Interviewer: The starting design is a 93-residue minibinder against a DUF2325 domain-containing protein from Bacillales.

Target: MKKIAIIGGDNQKGYNKKFKAFDCEVKYHDGRMKRTGVKNYFGNLLKDVDCVILILSAVSHGTMYAVKEVATDLGIKVVYQRSKGISGVVQAVHDNVAFY

Starting design: SSSVLLGLSLEELEEYLAEQGFDENDEEAQDYFNPEDEKDVDIEKDLAFLREILEQNGFSPKVIERYLSLRRSFLESGDPKYAFLLKQLMDSQ

The two are predicted to dock like this:
């Protein structure tokens, strides 16, 4: 079973439902974060995911840089995705995550 | 529409903000662009990284240049009008 993080986008339930059909666990964050504790928070969120999908239109720059730094430290790929739509996010995962 | 944001001078942007009812206390844009969270940002590294990821995602050169210009103004001034404009431009895409 693959685990992905989706950072941003407003449709956590839609993401969870869609990726459950692919036997994929979603870890979600809404992309809005103030500064304190950000690195520790994302360290715990991302520590065992296979890939991070970061939705450019829906994240603060502070969140983006915190995620980028943490993912680099953990050796996890970050995919910078333009659209928050479910179909676009699914395509980004299929293009960047091997399920076999 | 994003075409208005792409064509405006600085003076015209101020008039545009007045027409849009800009409120410097607008918390929604500041959830995305908050100067206290970004005061240590290396401006040139930030702009170079943003250019790269925006190009990789198929944003037009005109949108990229306006976004980077507004982003620089935001990082240099901390003025919430640039946070509002950045959010408006990105939402239009």
């Amino acid at each position: 079973m693959k685990k992905i993080a989706i950072i941003g986008g407003d449709n956590q339930k839609g993401y969870n439902k869609k990726f459950k059909a692919f036997d994929c666990e979603v870890k979600y964050h809404d992309g809005r974060m103030k500064r304190t504790g950000v690195k520790n928070y994302f360290g715990n969120l991302l520590k065992d995911v296979d890939c991070v999908i970061l939705i450019l239109s829906a994240v603060s720059h502070g969140t983006m840089y915190a995620v980028k730094e943490v993912a680099t430290d953990l050796g996890i790929k970050v995919v910078y995705q333009r659209s928050k739509g479910i179909s676009g996010v699914v395509q980004a995962v299929h293009d960047n995550v091997a399920f076999y | 529409s994003s075409s208005v944001l792409l064509g405006l001078s600085l003076e015209e942007l101020e008039e545009y903000l007045a027409e849009q009812g800009f409120d410097e206390n607008d918390e929604e844009a500041q959830d995305y662009f908050n100067p206290e969270d970004e005061k240590d940002v290396d401006i040139e590294k930030d702009l170079a990284f943003l250019r790269e990821i925006l190009e990789q995602n198929g944003f037009s050169p005109k949108v990229i240049e306006r976004y980077l210009s507004l982003r620089r103004s935001f990082l240099e001034s901390g003025d919430p009008k640039y946070a509002f404009l950045l959010k408006q431009l990105m939402d239009s895409q």

How does the binder sit?

Designer: Every structure and change in binding here is a computer prediction, with no laboratory measurement behind it. Binder helix 3 lays Asp31 and Tyr32 against target loops around Arg32 and Ala58. Binder helix 4 runs along the target helix bearing His61, Met64 and Tyr65, while Tyr67 and Arg71 in binder helix 5 hydrogen-bond to that histidine. Binder Asn57, Gly58 and Phe59 gather around target Arg82.

Interviewer: What does Phe49Leu/Lys87Phe do?

Designer: Binder Phe49, in helix 4, rests against target Met64, Tyr65, Lys68 and Tyr80, while Lys87, in helix 6, has no lasting contact. The pair is expected to help and becomes the current lead. Leu49 keeps only target Tyr65, and Phe87 grazes target Ser57. Binder Ile53 now reaches Tyr65 too, and binder Glu28 forms a salt bridge with target Lys84, though it nears the like-charged Asp10. Some packing against target Arg35 and Leu56 goes. The smaller leucine may let the binder resettle, but neither swap can be credited alone.

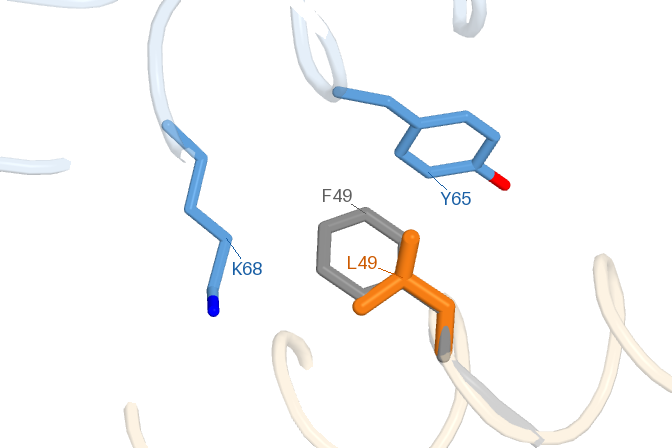
Phe49Leu by target Tyr65 and Lys68, with the old binder laid onto the new pose, the old side chain gray, the new one orange and target residues blue. Throughout, dashed lines are the polar contacts of just the one model drawn; the text goes by what most predictions agree on, which may be fewer bonds.

Interviewer: What about Tyr32Phe/Leu50Asn?

Designer: In the current lead, binder Tyr32 hydrogen-bonds to target Asp10 and Arg32 and lies against Ala58, Val59 and Ser60. Binder Leu50, in helix 4, touches target His61. This variant is expected to hurt badly, and it has no reliable placement on the target. Removing a hydroxyl or making a packing residue polar could each be responsible.

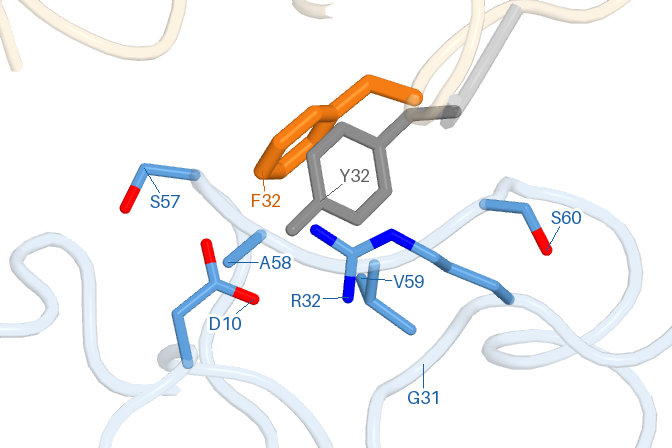
Tyr32Phe laid onto the earlier pose, near target Asp10, Arg32 and Ser57 through Ser60.

Interviewer: And Phe33Arg/Phe87Met?

Designer: Binder Phe33 leans on target His61 from a loop, and Phe87 skims target Ser57. Together the swaps are expected to hurt greatly, leaving the binding position uncertain. An arginine may be unwelcome near the target's basic loop, though its effect isn't separated from the methionine's.

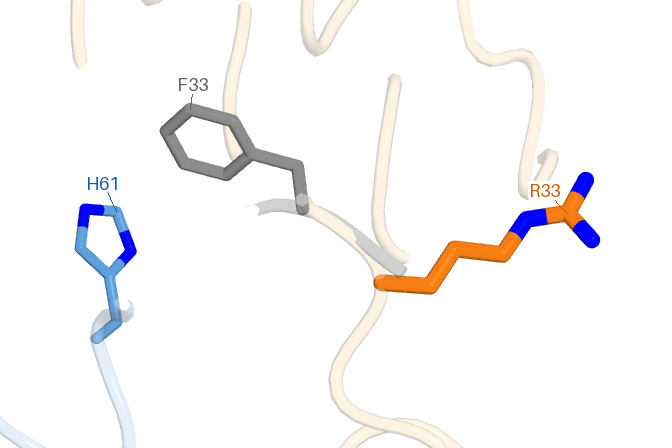
Phe33Arg laid onto the earlier pose, beside target His61.

Interviewer: How does Leu49Ala/Arg71Glu fare?

Designer: Binder Leu49 contacts target Tyr65, and Arg71 both presses against and hydrogen-bonds to target His61. The combination is expected to hurt severely. No dependable complex emerges, so the reason is an inference: alanine offers less packing surface, and glutamate has neither arginine's reach nor its hydrogen-bond donors.

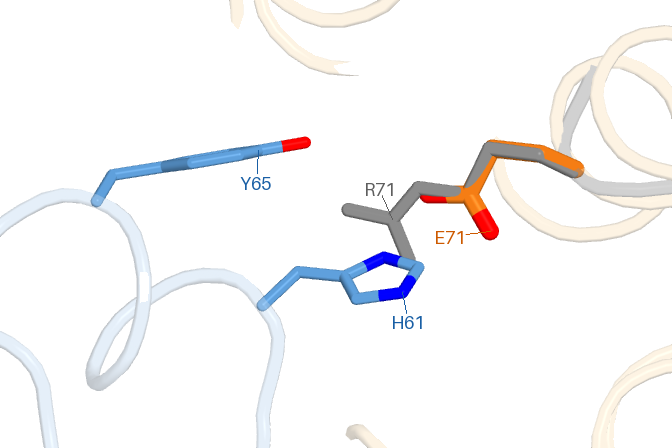
Arg71Glu laid onto the earlier pose, with target His61 and Tyr65.

Interviewer: What happens with Asp31Lys/Asp91Ala?

Designer: Binder Asp31 has a salt bridge with target Arg32, and Asp91, in helix 6, just brushes target Ser57. These swaps are expected to help a great deal, and both join the current lead. Lys31 forms a salt bridge with target Asp10, stays against Arg32 and adds a backbone hydrogen bond to it. Ala91 still brushes Ser57. Binder Asp46 gains a backbone hydrogen bond with target Tyr65, while binder Tyr32 loses its bond to Arg32. A positive charge plausibly suits a spot where binder Glu28 already crowds target Asp10, but the alanine may contribute too.

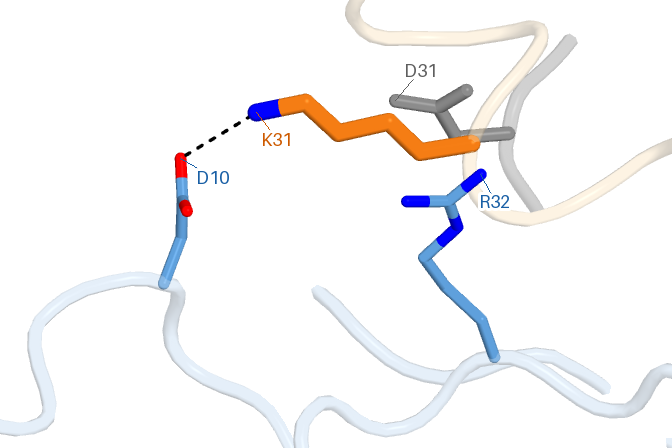
Asp31Lys with target Asp10 and Arg32.

Interviewer: From there, what does Tyr32Phe/Asp40Glu do?

Designer: Binder Tyr32 now nestles against target Gly31, Arg32, Ala58, Val59 and Ser60, while Asp40, in a binder loop, has no regular partner. The variant is expected to hurt a lot. Phe32 keeps that packing except at Arg32, Glu40 stays unengaged, and binder Lys31 comes close to the positive charge of Arg32, which may add repulsion.

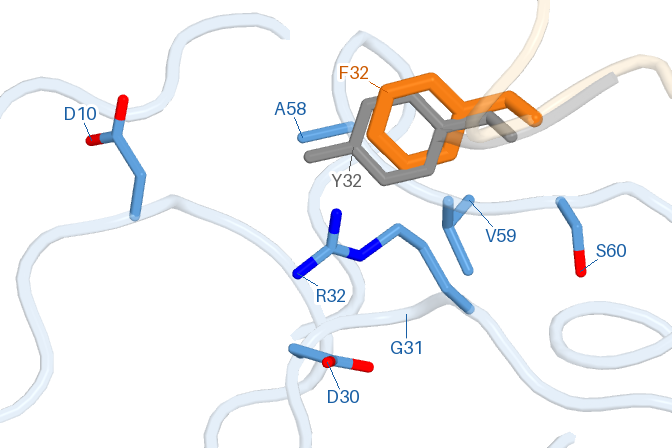
Tyr32Phe among target Gly31, Arg32, Ala58, Val59 and Ser60.

Interviewer: And Tyr32Phe/Glu38Phe?

Designer: Binder Tyr32 has those same loop contacts, and Glu38, another binder loop residue, makes none that persist. This too is expected to hurt heavily. The binder finds no convincing position, so there are no contacts to explain it, though the recurring tyrosine swap is a suspect.

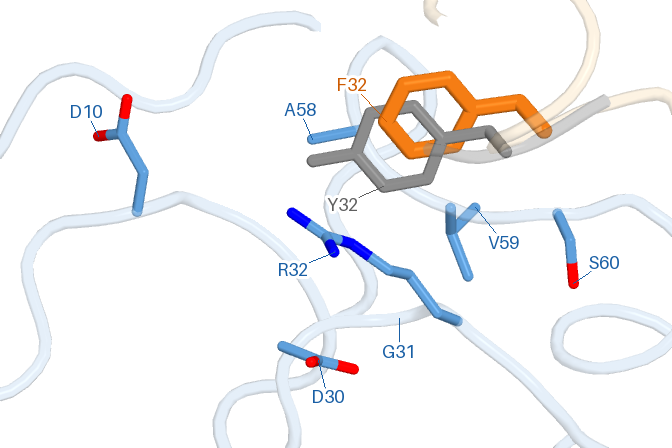
Tyr32Phe with target Asp10, Asp30 through Arg32, and Ala58 through Ser60.

Interviewer: What does Tyr32Phe do alone?

Designer: It takes only the hydroxyl off the ring lying between the target's Gly31 and Ala58 loops, yet it is expected to hurt greatly. Phe32 loses target Gly31, and binder Lys31 again approaches the like charge of target Arg32. The hydroxyl may suit these polar surroundings and help position the ring. It makes no steady hydrogen bond to the target in the current lead, however, so the contacts don't fully explain the size of the loss.

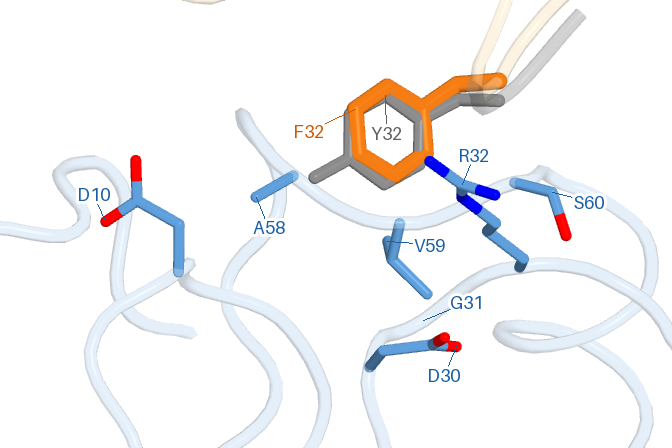
Tyr32Phe between the target loops carrying Gly31, Arg32, Ala58 and Val59.

Interviewer: How about Asp40Glu/Leu50Asn?

Designer: Binder Asp40 has no stable hold on the target, whereas Leu50 sits against target His61. The pair is expected to hurt sharply, and the complex can't be placed with confidence. Since binder Tyr32 is intact here, suspicion falls on the polar asparagine at a packing position.

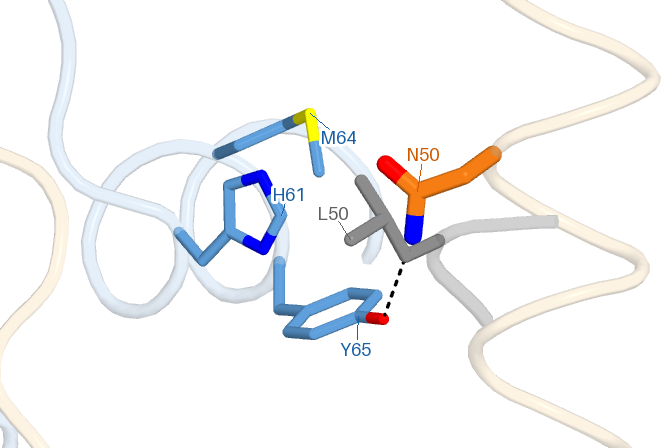
Leu50Asn beside target His61, Met64 and Tyr65.

Interviewer: What comes of Tyr32Phe/Lys45Thr?

Designer: Binder Tyr32 spans the target loops, and Lys45, in helix 4, has no consistent contact. Swapping both is expected to hurt substantially. Phe32 lets go of target Arg32 and Thr45 picks up nothing, so the missing hydroxyl is probably explanation enough.

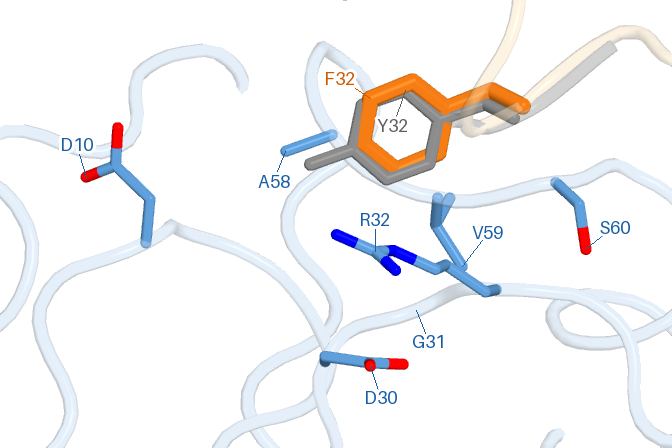
Tyr32Phe near target Asp10, Gly31, Arg32 and Ser60.

Interviewer: And Gln30Met/Tyr32Phe?

Designer: Both lie in binder helix 3, where Tyr32 engages the target loops and Gln30 does not. Here again the variant is expected to hurt badly. Met30 finds no partner, Phe32 loses target Arg32, and binder Asp46 drops its backbone hydrogen bond with target Tyr65. The methionine apparently can't make up for the tyrosine.

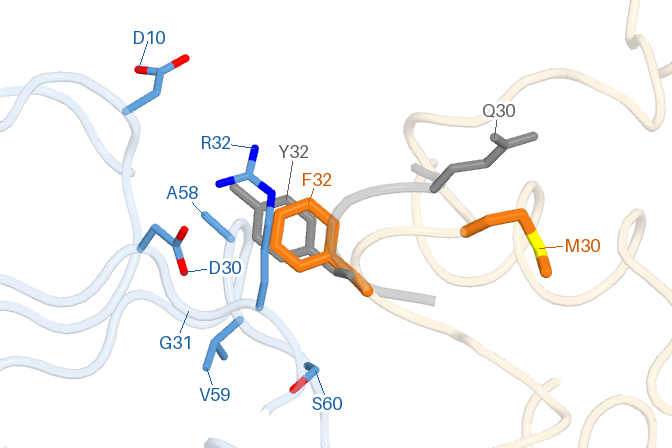
Tyr32Phe and Gln30Met with target Gly31, Arg32, Ala58 and Val59.

Interviewer: What about Leu50Asn by itself?

Designer: Binder Leu50 presents a nonpolar surface to target His61. Replacing it is expected to hurt severely, with no trustworthy bound arrangement. This swap alone could therefore account for both earlier variants containing it. Asparagine is close to leucine in size, so the likely problem is burying a polar amide.

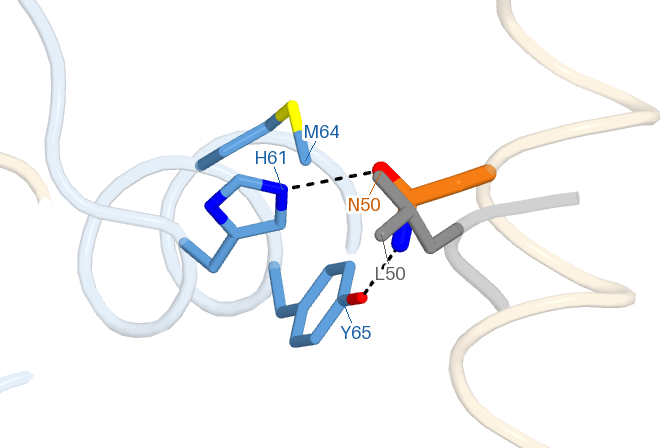
Leu50Asn facing target His61, Met64 and Tyr65.

Interviewer: How does Tyr32Phe/Ser73Ala come out?

Designer: Binder Tyr32 touches target Gly31 and the surrounding loops, while Ser73, in helix 5, has no sustained contact. The two swaps are expected to hurt a great deal. Ala73 stays uninvolved, Phe32 loses Gly31, and binder Lys31 nears the charge of target Arg32. That resembles Tyr32Phe alone and suggests the same cause.

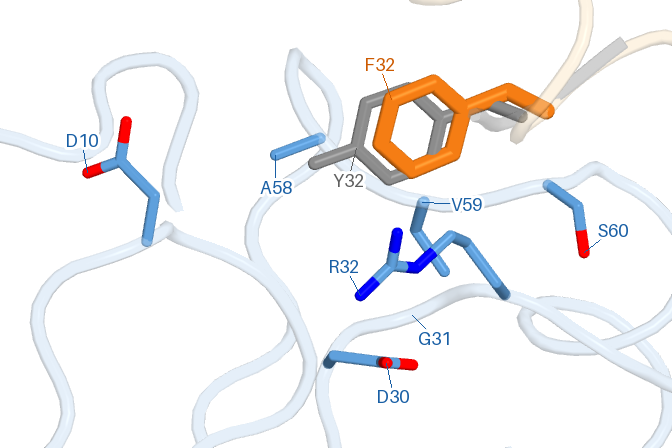
Tyr32Phe alongside target Asp30, Gly31, Arg32 and Ala58.

Interviewer: What does Tyr32Asp do?

Designer: It puts a negative charge where the binder's ring meets target Gly31, Arg32 and Ala58 through Ser60. That is expected to hurt greatly. Asp32 does form a salt bridge with Arg32, but gives up the rest of the patch. Binder Lys31 also stops packing against Arg32, and binder Phe33 leaves target His61. A charge pair seems a poor trade for the ring's broad coverage.

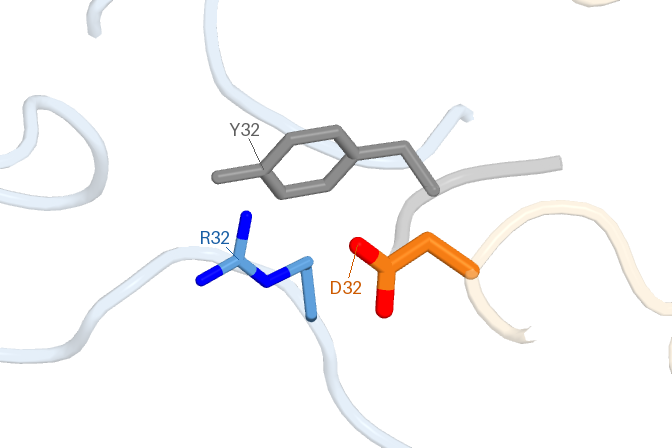
Tyr32Asp by target Arg32, with the old binder laid onto the new pose.

Interviewer: And Glu52Asp/Gly58Met?

Designer: Binder Glu52, in helix 4, lightly touches target Lys68, and Gly58, in the following loop, makes a backbone hydrogen bond with target Arg82. This pair is expected to hurt. The shorter Asp52 no longer reaches the target, and Met58 loses the bond and merely grazes Arg82. Glycine may allow a turn that methionine resists, although either swap could carry the cost.

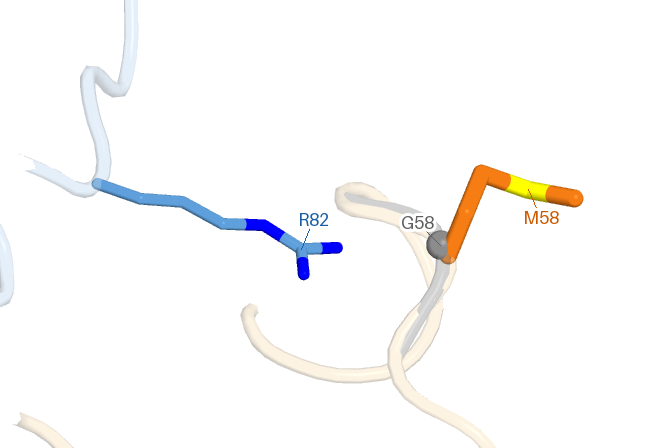
Gly58Met next to target Arg82.

Interviewer: What about Leu49Val/Gln93Trp?

Designer: Binder Leu49 rests on target Tyr65, and Gln93, at the binder's tail, only skims target Arg82. The variant is expected to hurt. Val49 keeps Tyr65 and Trp93 settles against target Leu56 and Ser57, with binder Asn57 also reaching Leu56. However, binder Tyr32 loses target Gly31 and binder Ile53 loses Tyr65. The added packing may come at the expense of the fit elsewhere.

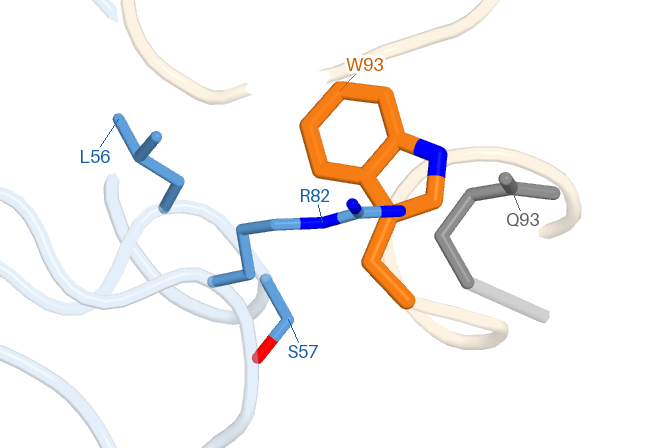
Gln93Trp by target Leu56, Ser57 and Arg82, with the old binder laid onto the new pose.

Interviewer: How does Tyr32Phe/Leu50Thr fare?

Designer: Binder Tyr32 covers the target loops, and Leu50 abuts target His61. Changing both is expected to hurt heavily. Thr50 hydrogen-bonds to target His61 and Tyr65, but Phe32 loses target Gly31 and Ser60, and binder Phe33 comes off His61. The new bonds don't rescue the variant, and because Tyr32Phe is so costly alone, threonine's own effect is unclear.

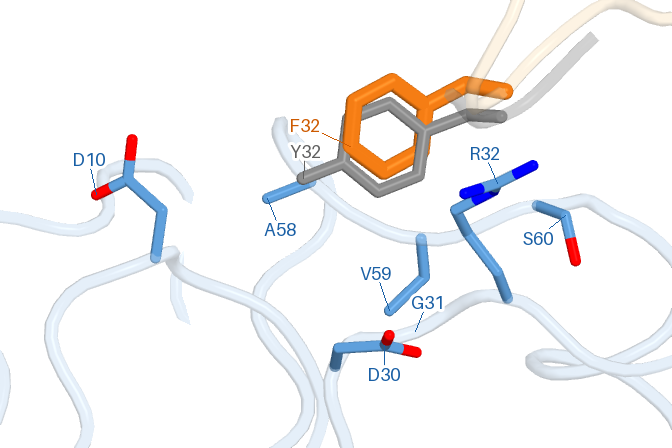
Tyr32Phe amid target Gly31, Arg32, Val59 and Ser60.

Interviewer: What happens with Phe59Tyr?

Designer: Binder Phe59, in the loop after helix 4, lies against target Leu56 and Arg82. Adding a hydroxyl is expected to hurt a lot. Tyr59 keeps both partners, but binder Asn57 loses its backbone hydrogen bond with Arg82 as it gains contact with Leu56, and binder Lys31 nears the charge of target Arg32. The larger, more polar ring may nudge the loop out of position.

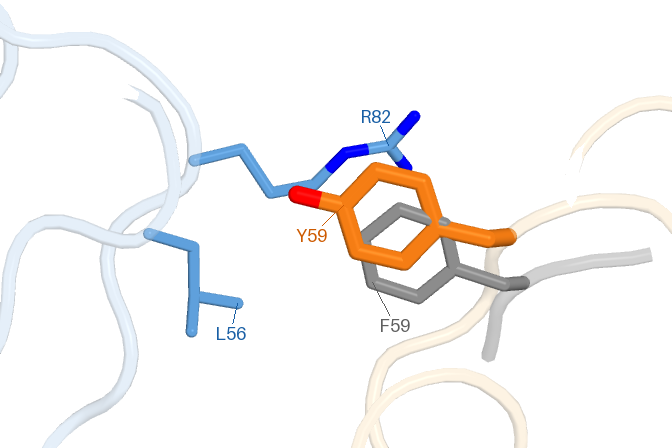
Phe59Tyr with target Leu56 and Arg82.

Interviewer: And Leu50Ile?

Designer: Binder Leu50 contacts only target His61, and isoleucine has the same size with different branching. The swap is expected to help, and it enters the current lead. Ile50 reaches target Met64 as well as His61, and binder Asp46 gains a hydrogen bond to His61. Binder Tyr32 loses target Ser60, and binder Phe33 loses His61. Isoleucine probably fits the target helix better while keeping the position nonpolar.

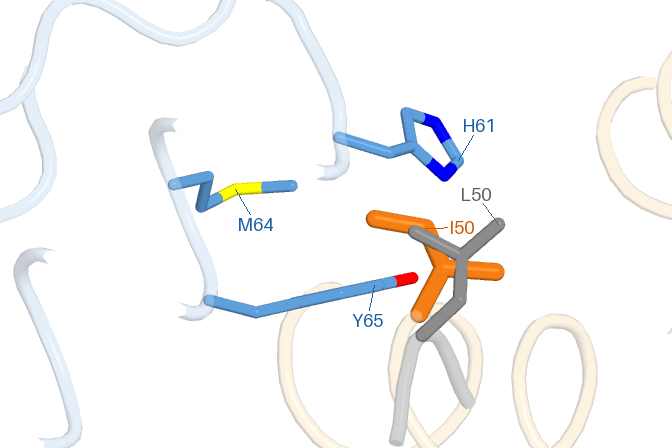
Leu50Ile against target His61, Met64 and Tyr65.

Interviewer: Which design is best overall?

Designer: The one carrying Asp31Lys/Phe49Leu/Leu50Ile/Lys87Phe/Asp91Ala. Together these swaps are expected to help greatly relative to the start, and the interface is predicted with confidence.

Final design: SSSVLLGLSLEELEEYLAEQGFDENDEEAQKYFNPEDEKDVDIEKDLALIREILEQNGFSPKVIERYLSLRRSFLESGDPKYAFLLFQLMASQ

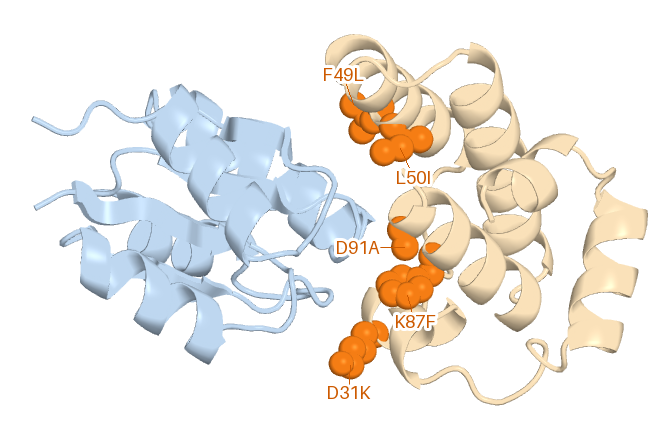
The whole final complex, with the target pale blue, the binder pale orange and side chains that differ from the start as orange spheres.

Interviewer: So what does this target want from a binder?

Designer: The predictions favor tyrosine at binder position 32, against target Gly31, Ala58 and Val59, and a nonpolar side chain at 50, with isoleucine preferred to leucine against target His61 and Met64. They also favor phenylalanine at binder position 59, beside the backbone hydrogen bonds that Asn57 and Gly58 make with target Arg82. The best design surrounds target His61 with hydrogen bonds from binder Asp46, Tyr67 and Arg71, and lays binder Ile53 across target Met64, Tyr65, Lys68 and Tyr80.

Binder Lys31 and Leu49 are favored too, but only as members of pairs, with Ala91 and Phe87 respectively. In the final model, Lys31 lies against target Arg32 without its salt bridge to Asp10, while binder Glu28 and Asp37 pair with target Lys84 and Arg35.

On the binder, the predictions argue against phenylalanine or aspartate at 32, asparagine at 50 and tyrosine at 59. Less certainly, they discourage replacing Phe33, Gly58 or Arg71, or shrinking Leu49. They favor preserving the fit across the target's loops and helix over gaining a salt bridge or a bulky contact at its expense.